A glutamate sits beside a patch of leucine, isoleucine and valine side chains on the target, an EthD family reductase from an Actinomycetes bacterium. The starting design is a 70-residue helical minibinder modelled against this site. All structures here are computed, and whether a mutation strengthens binding, weakens it or leaves it alone is also decided by calculation, not by measurement.

Target sequence: MSKSMLLVLTNPVPGKEAEFEAWYEQQHVPEVLDIPGYVAASRWKKSHLVWPSGRPSVDQSRAALYTVEGDLEEAINALTSRVADGTIVLPDCIDIESIGITPYEFISDTE

Starting binder sequence: NKQEEMMKKAFRLAREFLKTSKNKKHKRIVRRLMKKGDNNALLAPLLFQLVRLLEKQEADEAEAHAHAHQ

Backbone model:
Amino acid sequence: MSKSMLLVLTNPVPGKEAEFEAWYEQQHVPEVLDIPGYVAASRWKKSHLVWPSGRPSVDQSRAALYTVEGDLEEAINALTSRVADGTIVLPDCIDIESIGITPYEFISDTE
Amino acid sequence: NKQEEMMKKAFRLAREFLKTSKNKKHKRIVRRLMKKGDNNALLAPLLFQLVRLLEKQEADEAEAHAHAHQ
């Protein structure tokens, strides 16, 4: 079975960070993991440490990494359809305009 | 074609919102999302959610205003 990763970069709406964290952890992650093929998730906050002089960094302060098993295109279509039809609702504590999602395919593990 | 149909519906909804909304800030946000490029498969679902969220916020504000003036 193929293995992939979906990298989801997001920002809370300023002033609604606590609501964003609660919604993401308590509702959103479980809803995504209920979609066939989404088997694991981890959440990350952007470090205050910056890489000195270099390439542009991302603008988003949060990351979610979803492990996807199976057909990646089907998994993407399942997620996008649920967001589009309101099965997965995005609340007013997430900055929709800055959401960025990038799928990645597995290459290898180290050690 | 399914992605194209979804995109057409999303942009139609957004254009309709731009015609009817009186909230300049919300209209600017919708316009910015529409301009972020058409190469993103997620643009349509995000645009749907943004417009529905803003329509709900504007409807709630209008209802609260109407009650305050009764």
């Amino acid at each position: 079975m193929s293995k992939s990763m979906l990298l989801v970069l997001t920002n809370p709406v300023p002033g609604k960070e606590a609501e964003f964290e609660a919604w993401y952890e308590q509702q959103h992650v479980p809803e995504v993991l209920d979609i066939p093929g989404y088997v694991a998730a981890s959440r990350w906050k952007k470090s205050h440490l910056v890489w000195p002089s270099g390439r542009p960094s991302v603008d988003q302060s949060r990351a979610a990494l979803y492990t996807v098993e199976g057909d990646l295109e089907e998994a993407i279509n399942a997620l996008t359809s649920r967001v589009a039809d309101g099965t997965i609702v995005l609340p007013d504590c997430i900055d929709i305009e800055s959401i960025g999602i990038t799928p990645y395919e597995f290459i290898s593990d180290t050690e | 074609n399914k992605q194209e149909e979804m995109m057409k519906k999303a942009f139609r909804l957004a254009r309709e919102f731009l015609k009817t909304s009186k909230n300049k800030k919300h209209k600017r946000i919708v316009r910015r999302l529409m301009k972020k490029g058409d190469n993103n498969a997620l643009l349509a679902p995000l645009l749907f959610q943004l417009v529905r969220l803003l329509e709900k916020q504007e409807a709630d504000e209008a209802e609260a205003h109407a009650h305050a003036h009764q």

The binder's third helix supplies most of the contacts, lying against target Thr80, Val83 and Ala84, the loop from Ile88 to Asp92, and Ile96, Ile99 and Ile101. Its second helix reaches the target's glutamate, Glu97, and its first touches Ala84. Each trial mutates the parent sequence, meaning the best binder so far, and is compared with it.

Trial 1 changes binder Arg32 to Met, Gln49 to Arg and Leu53 to Met. Arg32, in the second helix, forms a salt bridge with target Glu97. In the third helix, Gln49 hydrogen-bonds to the backbone of target Val83, Ile88 and Leu90, and Leu53 rests against target Asp92. Predicted affinity is much lower, and the variant cannot be placed reliably on the target. Losing the salt bridge or the hydrogen bonds could account for this, but the mutations are not separated here.

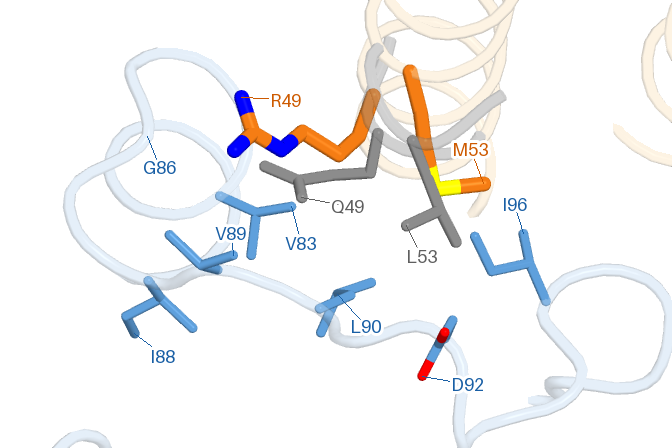
Gln49 to Arg and Leu53 to Met near target Val83, Ile88, Leu90 and Asp92, with old side chains in gray, new ones in orange and target residues in blue. Only one of the repeated predictions is pictured each time, with dashes for its possible hydrogen bonds; the description keeps to bonds found in a majority of the models.

Trial 2 changes Arg52 to Tyr in the binder's third helix, where the arginine only grazes target Ala84, Asp85 and Gly86. The result is lower predicted affinity, with no well-defined binding position. A rigid aromatic ring may suit this polar edge less than a flexible, positive side chain near an aspartate.

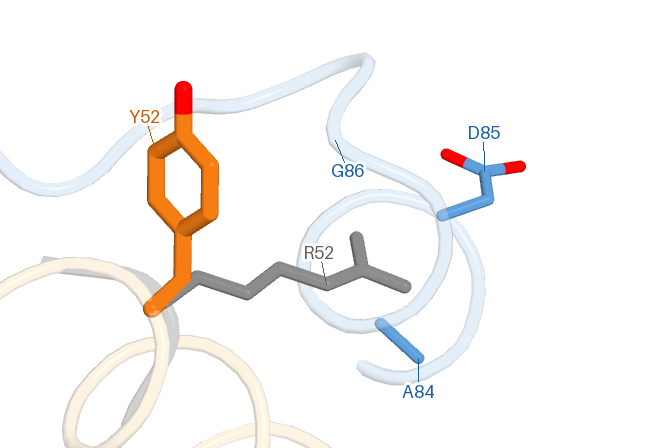
Arg52 to Tyr beside target Ala84, Asp85 and Gly86.

In trial 3 the mutation is Pro45 to Leu. This third-helix proline sits against target Thr80, Val83 and Ala84. Predicted affinity is lower, and the modelled complex is too uncertain to read for contacts. The two helices probably approach too closely here to accommodate leucine.

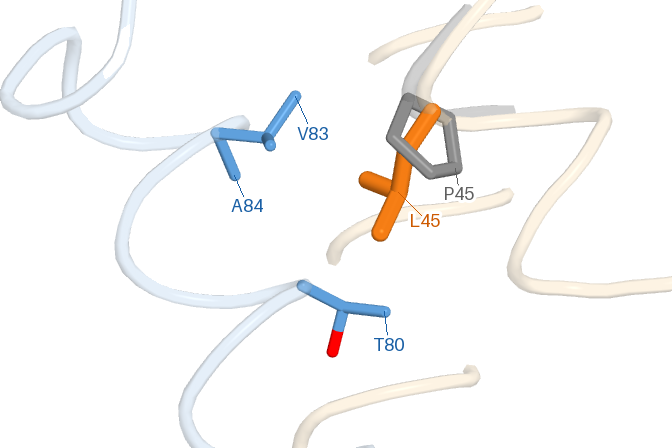
Pro45 to Leu with target Thr80, Val83 and Ala84.

Trial 4 changes Gln49 to Lys. Besides its backbone hydrogen bonds, the binder's glutamine lies against target Val83 and Leu90. The variant has much lower predicted affinity and no dependable placement. An amide can both donate and accept hydrogen bonds, whereas the side chains of lysine and the earlier arginine only donate. Both probably fail to match the target backbone, and both bring a charge close to nonpolar residues.

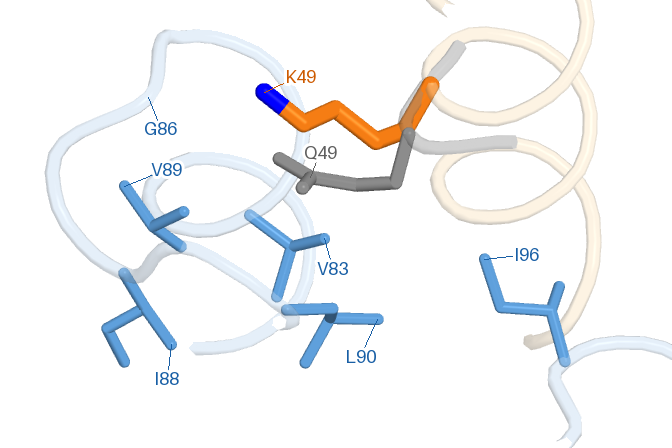
Gln49 to Lys among target Val83, Ile88, Leu90 and Ile96.

Trial 5 changes Pro45 to Ala, again replacing the ring that meets target Thr80, Val83 and Ala84. Predicted affinity is much higher, and this variant becomes the parent sequence. The alanine keeps the contacts with Val83 and Ala84. Elsewhere, binder Met6 gains target Ser81, and binder Arg32 retains its salt bridge to Glu97 without the close packing. Taken with the leucine result, this suggests that a small side chain lets the helices settle together. Alanine also favors a regular helix, which may contribute.

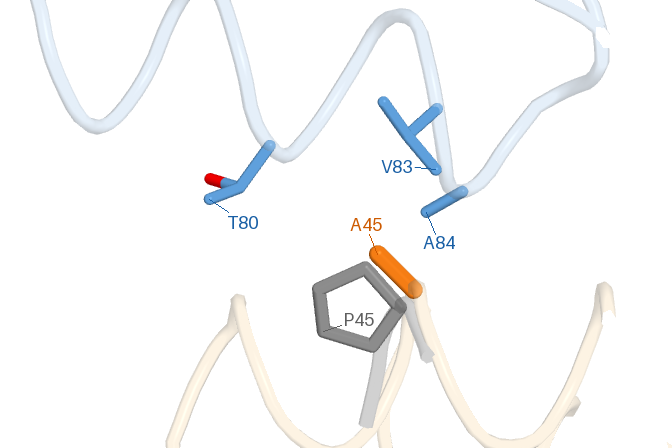
Pro45 to Ala with target Thr80, Val83 and Ala84.

Trial 6 changes Ile29 to Phe in the binder's second helix, where the isoleucine leans on target Glu97. Predicted affinity comes out much lower. No convincing arrangement of the complex emerges, perhaps because the larger ring crowds the glutamate or disturbs the binder's own helices.

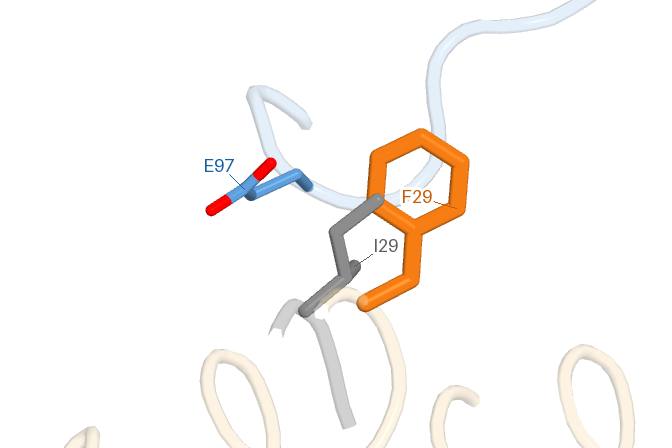
Ile29 to Phe next to target Glu97.

The mutation in trial 7 is Leu46 to Arg, at a third-helix position that contacts target Ile96 and Ile99. It gives much lower predicted affinity and leaves the binder's position unresolved. The likely cost is burying a charged group between hydrocarbon side chains that cannot compensate for its loss of water.

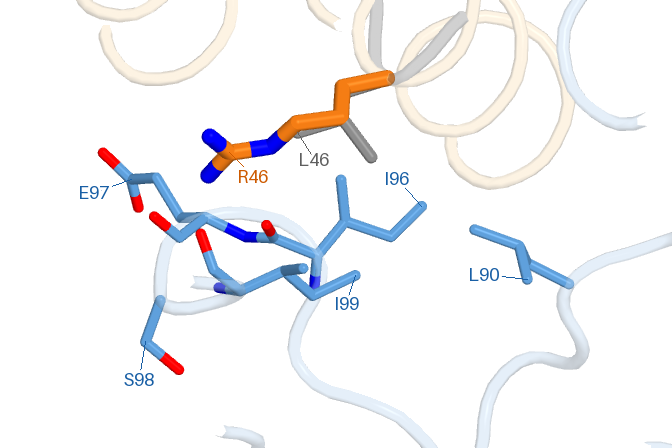
Leu46 to Arg, with the variant laid onto the earlier design's pose, near target Leu90, Ile96, Glu97 and Ile99.

Trial 8 changes Leu42 to Ser. This leucine, early in the binder's third helix, spans target Thr80 and Ile101. Predicted affinity is lower. The serine only brushes Thr80, and binder Met6 loses target Ser81 and Ala84, although binder Arg32 regains its packing against Glu97. Serine appears too short and polar to cover this part of the surface.

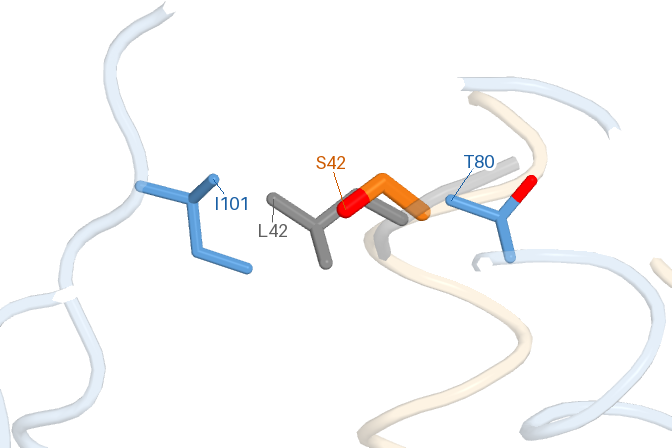
Leu42 to Ser with target Thr80 and Ile101.

Trial 9 combines Arg32 to Leu, Ala41 to Tyr and Leu50 to Arg. In the parent sequence, Arg32 pairs with target Glu97, while in the third helix Ala41 skims target Thr80 and Leu50 contacts target Ile96. Together the mutations give much lower predicted affinity, with no trustworthy model of the interface. They remove a salt bridge, add bulk and put a charge against an isoleucine, and any of these could be responsible.

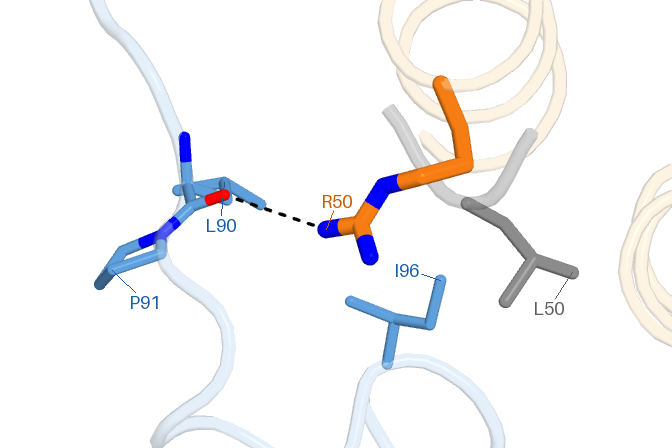
Leu50 to Arg near target Leu90, Pro91 and Ile96.

Trial 10 changes Arg32 to Lys, exchanging one positive partner of target Glu97 for another. Predicted affinity is lower. The lysine still forms the salt bridge, so the contacts do not explain the difference. Arginine's broad guanidinium group may simply meet the carboxylate with better geometry.

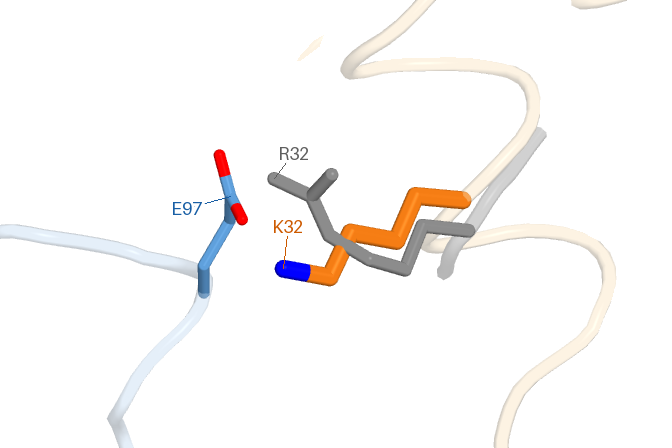
Arg32 to Lys opposite target Glu97.

In trial 11, Leu46 to Ile puts an isomer in place of the binder side chain that touches target Ile96 and Ile99. Predicted affinity is much lower, and the binding position becomes uncertain. Size and hydrophobicity are nearly unchanged, which points to shape: isoleucine branches next to the backbone, where it may fit the contact or the helix poorly.

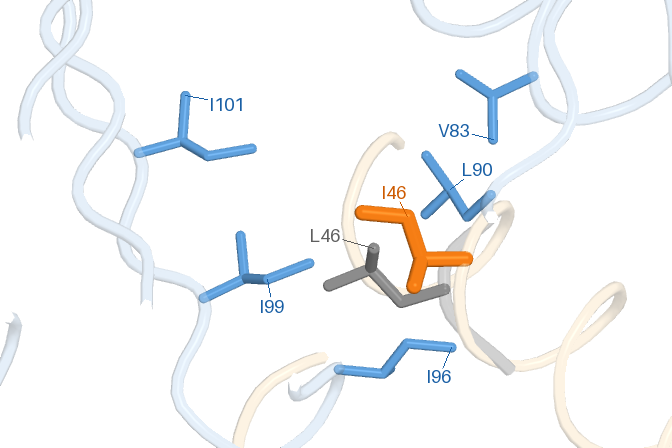
Leu46 to Ile among target Val83, Leu90, Ile96, Ile99 and Ile101.

Trial 12 changes Leu46 to Met, facing the same target isoleucines. This variant has lower predicted affinity. Methionine keeps both contacts and adds target Leu90, so touching more residues is not enough. Its flexible chain may adapt better than isoleucine does, yet fill the space less snugly than leucine.

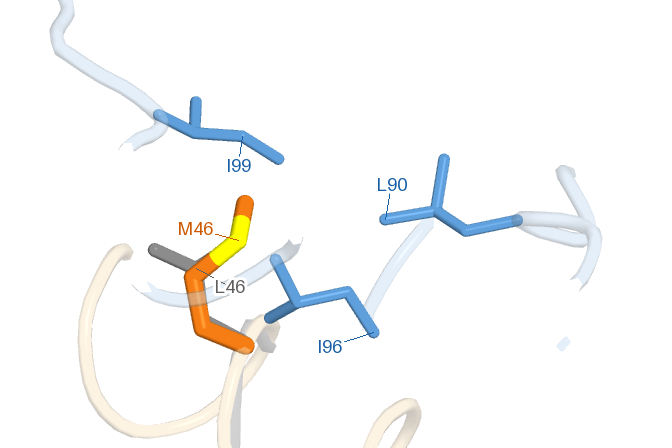
Leu46 to Met with target Leu90, Ile96 and Ile99.

Trial 13 changes Leu42 to Met, at the binder position over target Thr80 and Ile101. Predicted affinity is higher, and Met42 joins Ala45 in the parent sequence. The methionine holds both contacts and extends to target Leu79. Binder Arg32 again lies closely against Glu97, while binder Met6 loses target Ser81 and binder Leu46 loses target Ile96. Alongside the serine result, this suggests that position 42 benefits from a long nonpolar side chain.

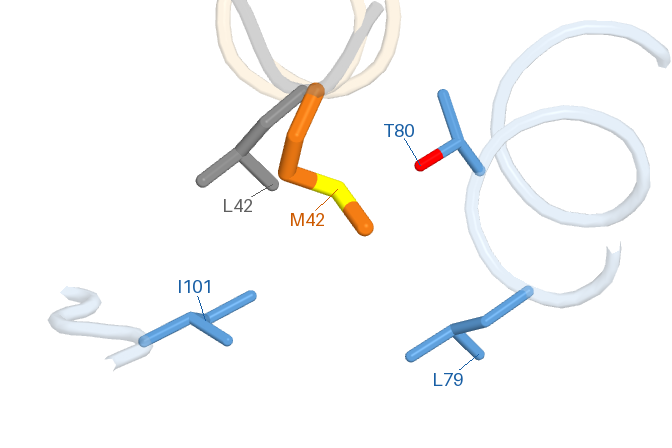
Leu42 to Met with target Leu79, Thr80 and Ile101.

Trial 14 pairs Arg32 to Lys with Leu53 to Lys. The arginine is salt-bridged to target Glu97, and in the current parent sequence the leucine touches target Pro91, Asp92 and Ile96. The pair yields lower predicted affinity. Lys32 keeps the bridge, Lys53 trades the leucine's packing for a hydrogen bond to the backbone of target Leu90, and binder Phe48 loses target Ala84. The new bond may not repay the lost packing, though Lys32 was already unfavorable alone.

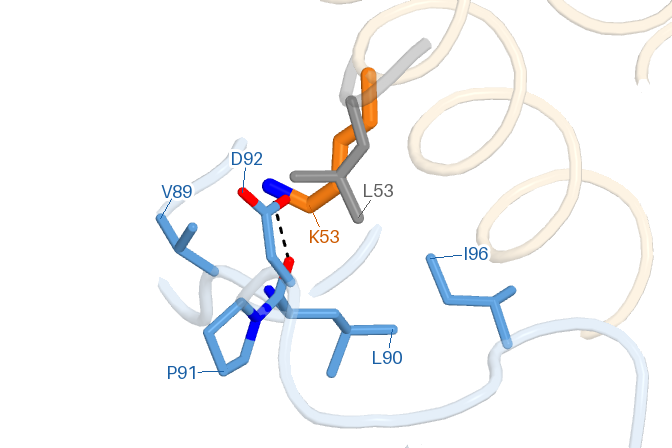
Leu53 to Lys beside target Val89, Leu90, Pro91, Asp92 and Ile96.

Trial 15 makes Leu53 to Lys by itself, at the same contact with target Pro91, Asp92 and Ile96. Predicted affinity is again lower. The lysine retains only Ile96 and forms no salt bridge with Asp92, and binder Phe48 once more loses target Ala84. Nonpolar coverage of this loop seems to matter more than an opposite charge near the aspartate.

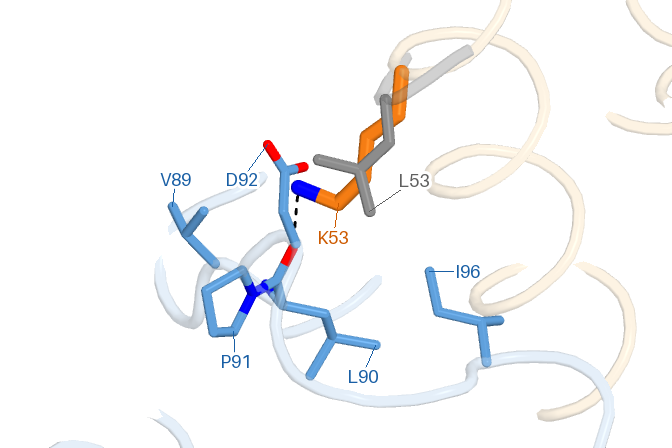
Leu53 to Lys with target Leu90, Pro91, Asp92 and Ile96.

Trial 16 changes Lys8 to Arg and Phe48 to Leu. Lys8, in the binder's first helix, has no lasting contact with the target, and Phe48, in the third, rests on target Ala84. The variant has higher predicted affinity, so both mutations are carried forward. Leu48 still meets Ala84, and Arg8 finds no stable partner on the target. Leucine may fit more neatly than the ring, but the contacts neither explain the gain nor show which mutation produces it.

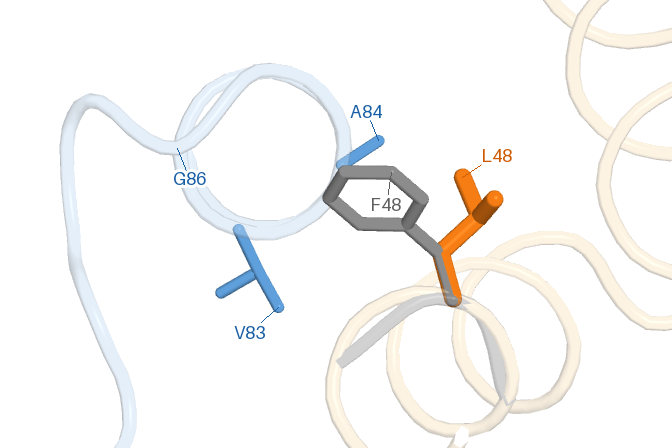
Phe48 to Leu near target Val83, Ala84 and Gly86.

Trial 17 brings together Lys36 to Glu, Ala41 to Leu and Arg52 to Thr. Lys36, in the binder's second helix, hydrogen-bonds to the backbone of target Glu97. Ala41 lightly touches target Thr80, and Arg52 has no persistent target contact in this parent sequence. Predicted affinity is much lower. Glu36 loses the hydrogen bond, while Leu41 and Thr52 engage the target no more than their predecessors. Removing positive charges and adding a negative one near an acidic surface is a plausible cause, though no single mutation is isolated.

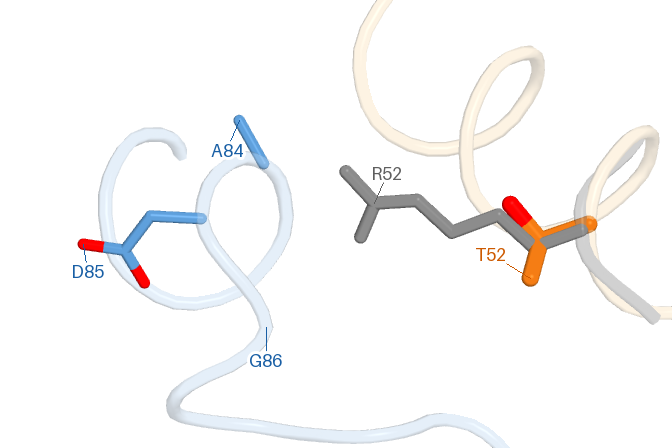
Arg52 to Thr beside target Ala84, Asp85 and Gly86.

Trial 18 makes Ile29 to Phe, Ala45 to Pro and Leu48 to Gln. The isoleucine contacts target Glu97, the alanine target Val83 and Ala84, and the leucine Ala84. Much lower predicted affinity results. The replacements keep those contacts, with Pro45 adding target Thr80 and Gln48 a hydrogen bond to the Ala84 backbone. Binder Gln3 and Met6 also gain Thr80, and binder Leu33 gains Glu97. Packing is lost between binder Met6, Arg32 and Met42 and target Ala84, Glu97 and Leu79, respectively. This reshuffling gives no clear explanation, but the outcome agrees with the earlier preferences for Ile29 and Ala45. The effect of Gln48 remains unknown.

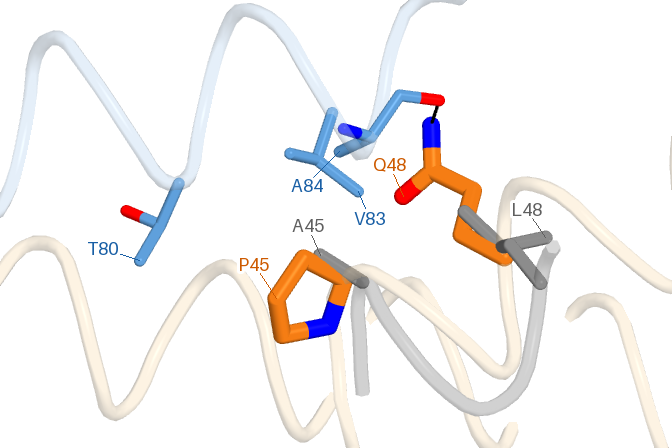
Ala45 to Pro and Leu48 to Gln with target Thr80, Val83 and Ala84.

Trial 19 changes Gln3 to Met, Met6 to Ile and Leu43 to Phe. In the binder's first helix, Gln3 hydrogen-bonds to target Asn77 and Met6 touches target Ala84. Leu43, in the third helix, makes no consistent target contact. Predicted affinity is higher, and all three mutations are kept. Met3 lies against target Asn77 and Thr80, Ile6 holds Ala84, and Phe43 reaches target Ile101. Binder Ala45 gains Thr80, while at target Glu97 the packing from Arg32 and the hydrogen bond from Lys36 disappear. Broader nonpolar coverage probably outweighs those losses, although the credit belongs to the set.

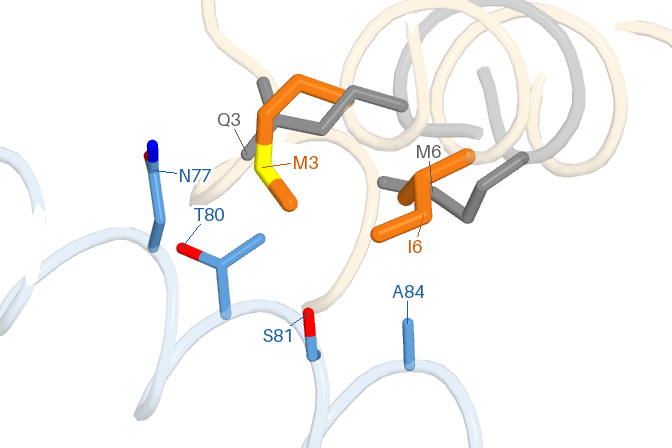
Gln3 to Met and Met6 to Ile near target Asn77, Thr80, Ser81 and Ala84.

The trial 19 variant is the best design overall, with much higher predicted affinity than the start and a confidently modelled interface. It carries Gln3 to Met, Met6 to Ile, Lys8 to Arg, Leu42 to Met, Leu43 to Phe, Pro45 to Ala and Phe48 to Leu.

Final binder sequence: NKMEEIMRKAFRLAREFLKTSKNKKHKRIVRRLMKKGDNNAMFAALLLQLVRLLEKQEADEAEAHAHAHQ

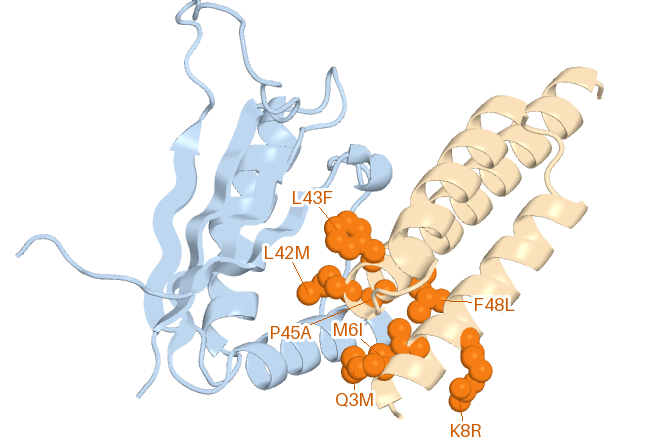
The whole final complex, with the target in pale blue, the binder in pale orange and the side chains that differ from the start as orange spheres.

Against this target, the predictions favor a largely nonpolar third helix built around Gln49, whose amide bonds to the backbone of target Val83, Ile88 and Leu90. Binder position 45 does best with a small alanine against target Val83 and Ala84, and position 42 with a methionine long enough to reach target Leu79 as well as Thr80 and Ile101. Position 46 prefers the particular shape of leucine beside target Ile99. Leucines at 50 and 53 cover target Ile96, with the latter extending over the neighboring loop.

Around this core, the predictions favor binder Ile29 and Arg32 at target Glu97, and Arg52, which in the final model bonds to the backbone of target Leu90. Binder Met3, Ile6, Phe43 and Leu48 complete the nonpolar rim, though each is supported only in combination with other mutations. The changes to avoid are charges at 46, 49 or 53 and possibly 50, leucine or proline at 45, a short polar residue at 42, aromatic rings at 29 or 52, and probably added negative charge near target Glu97.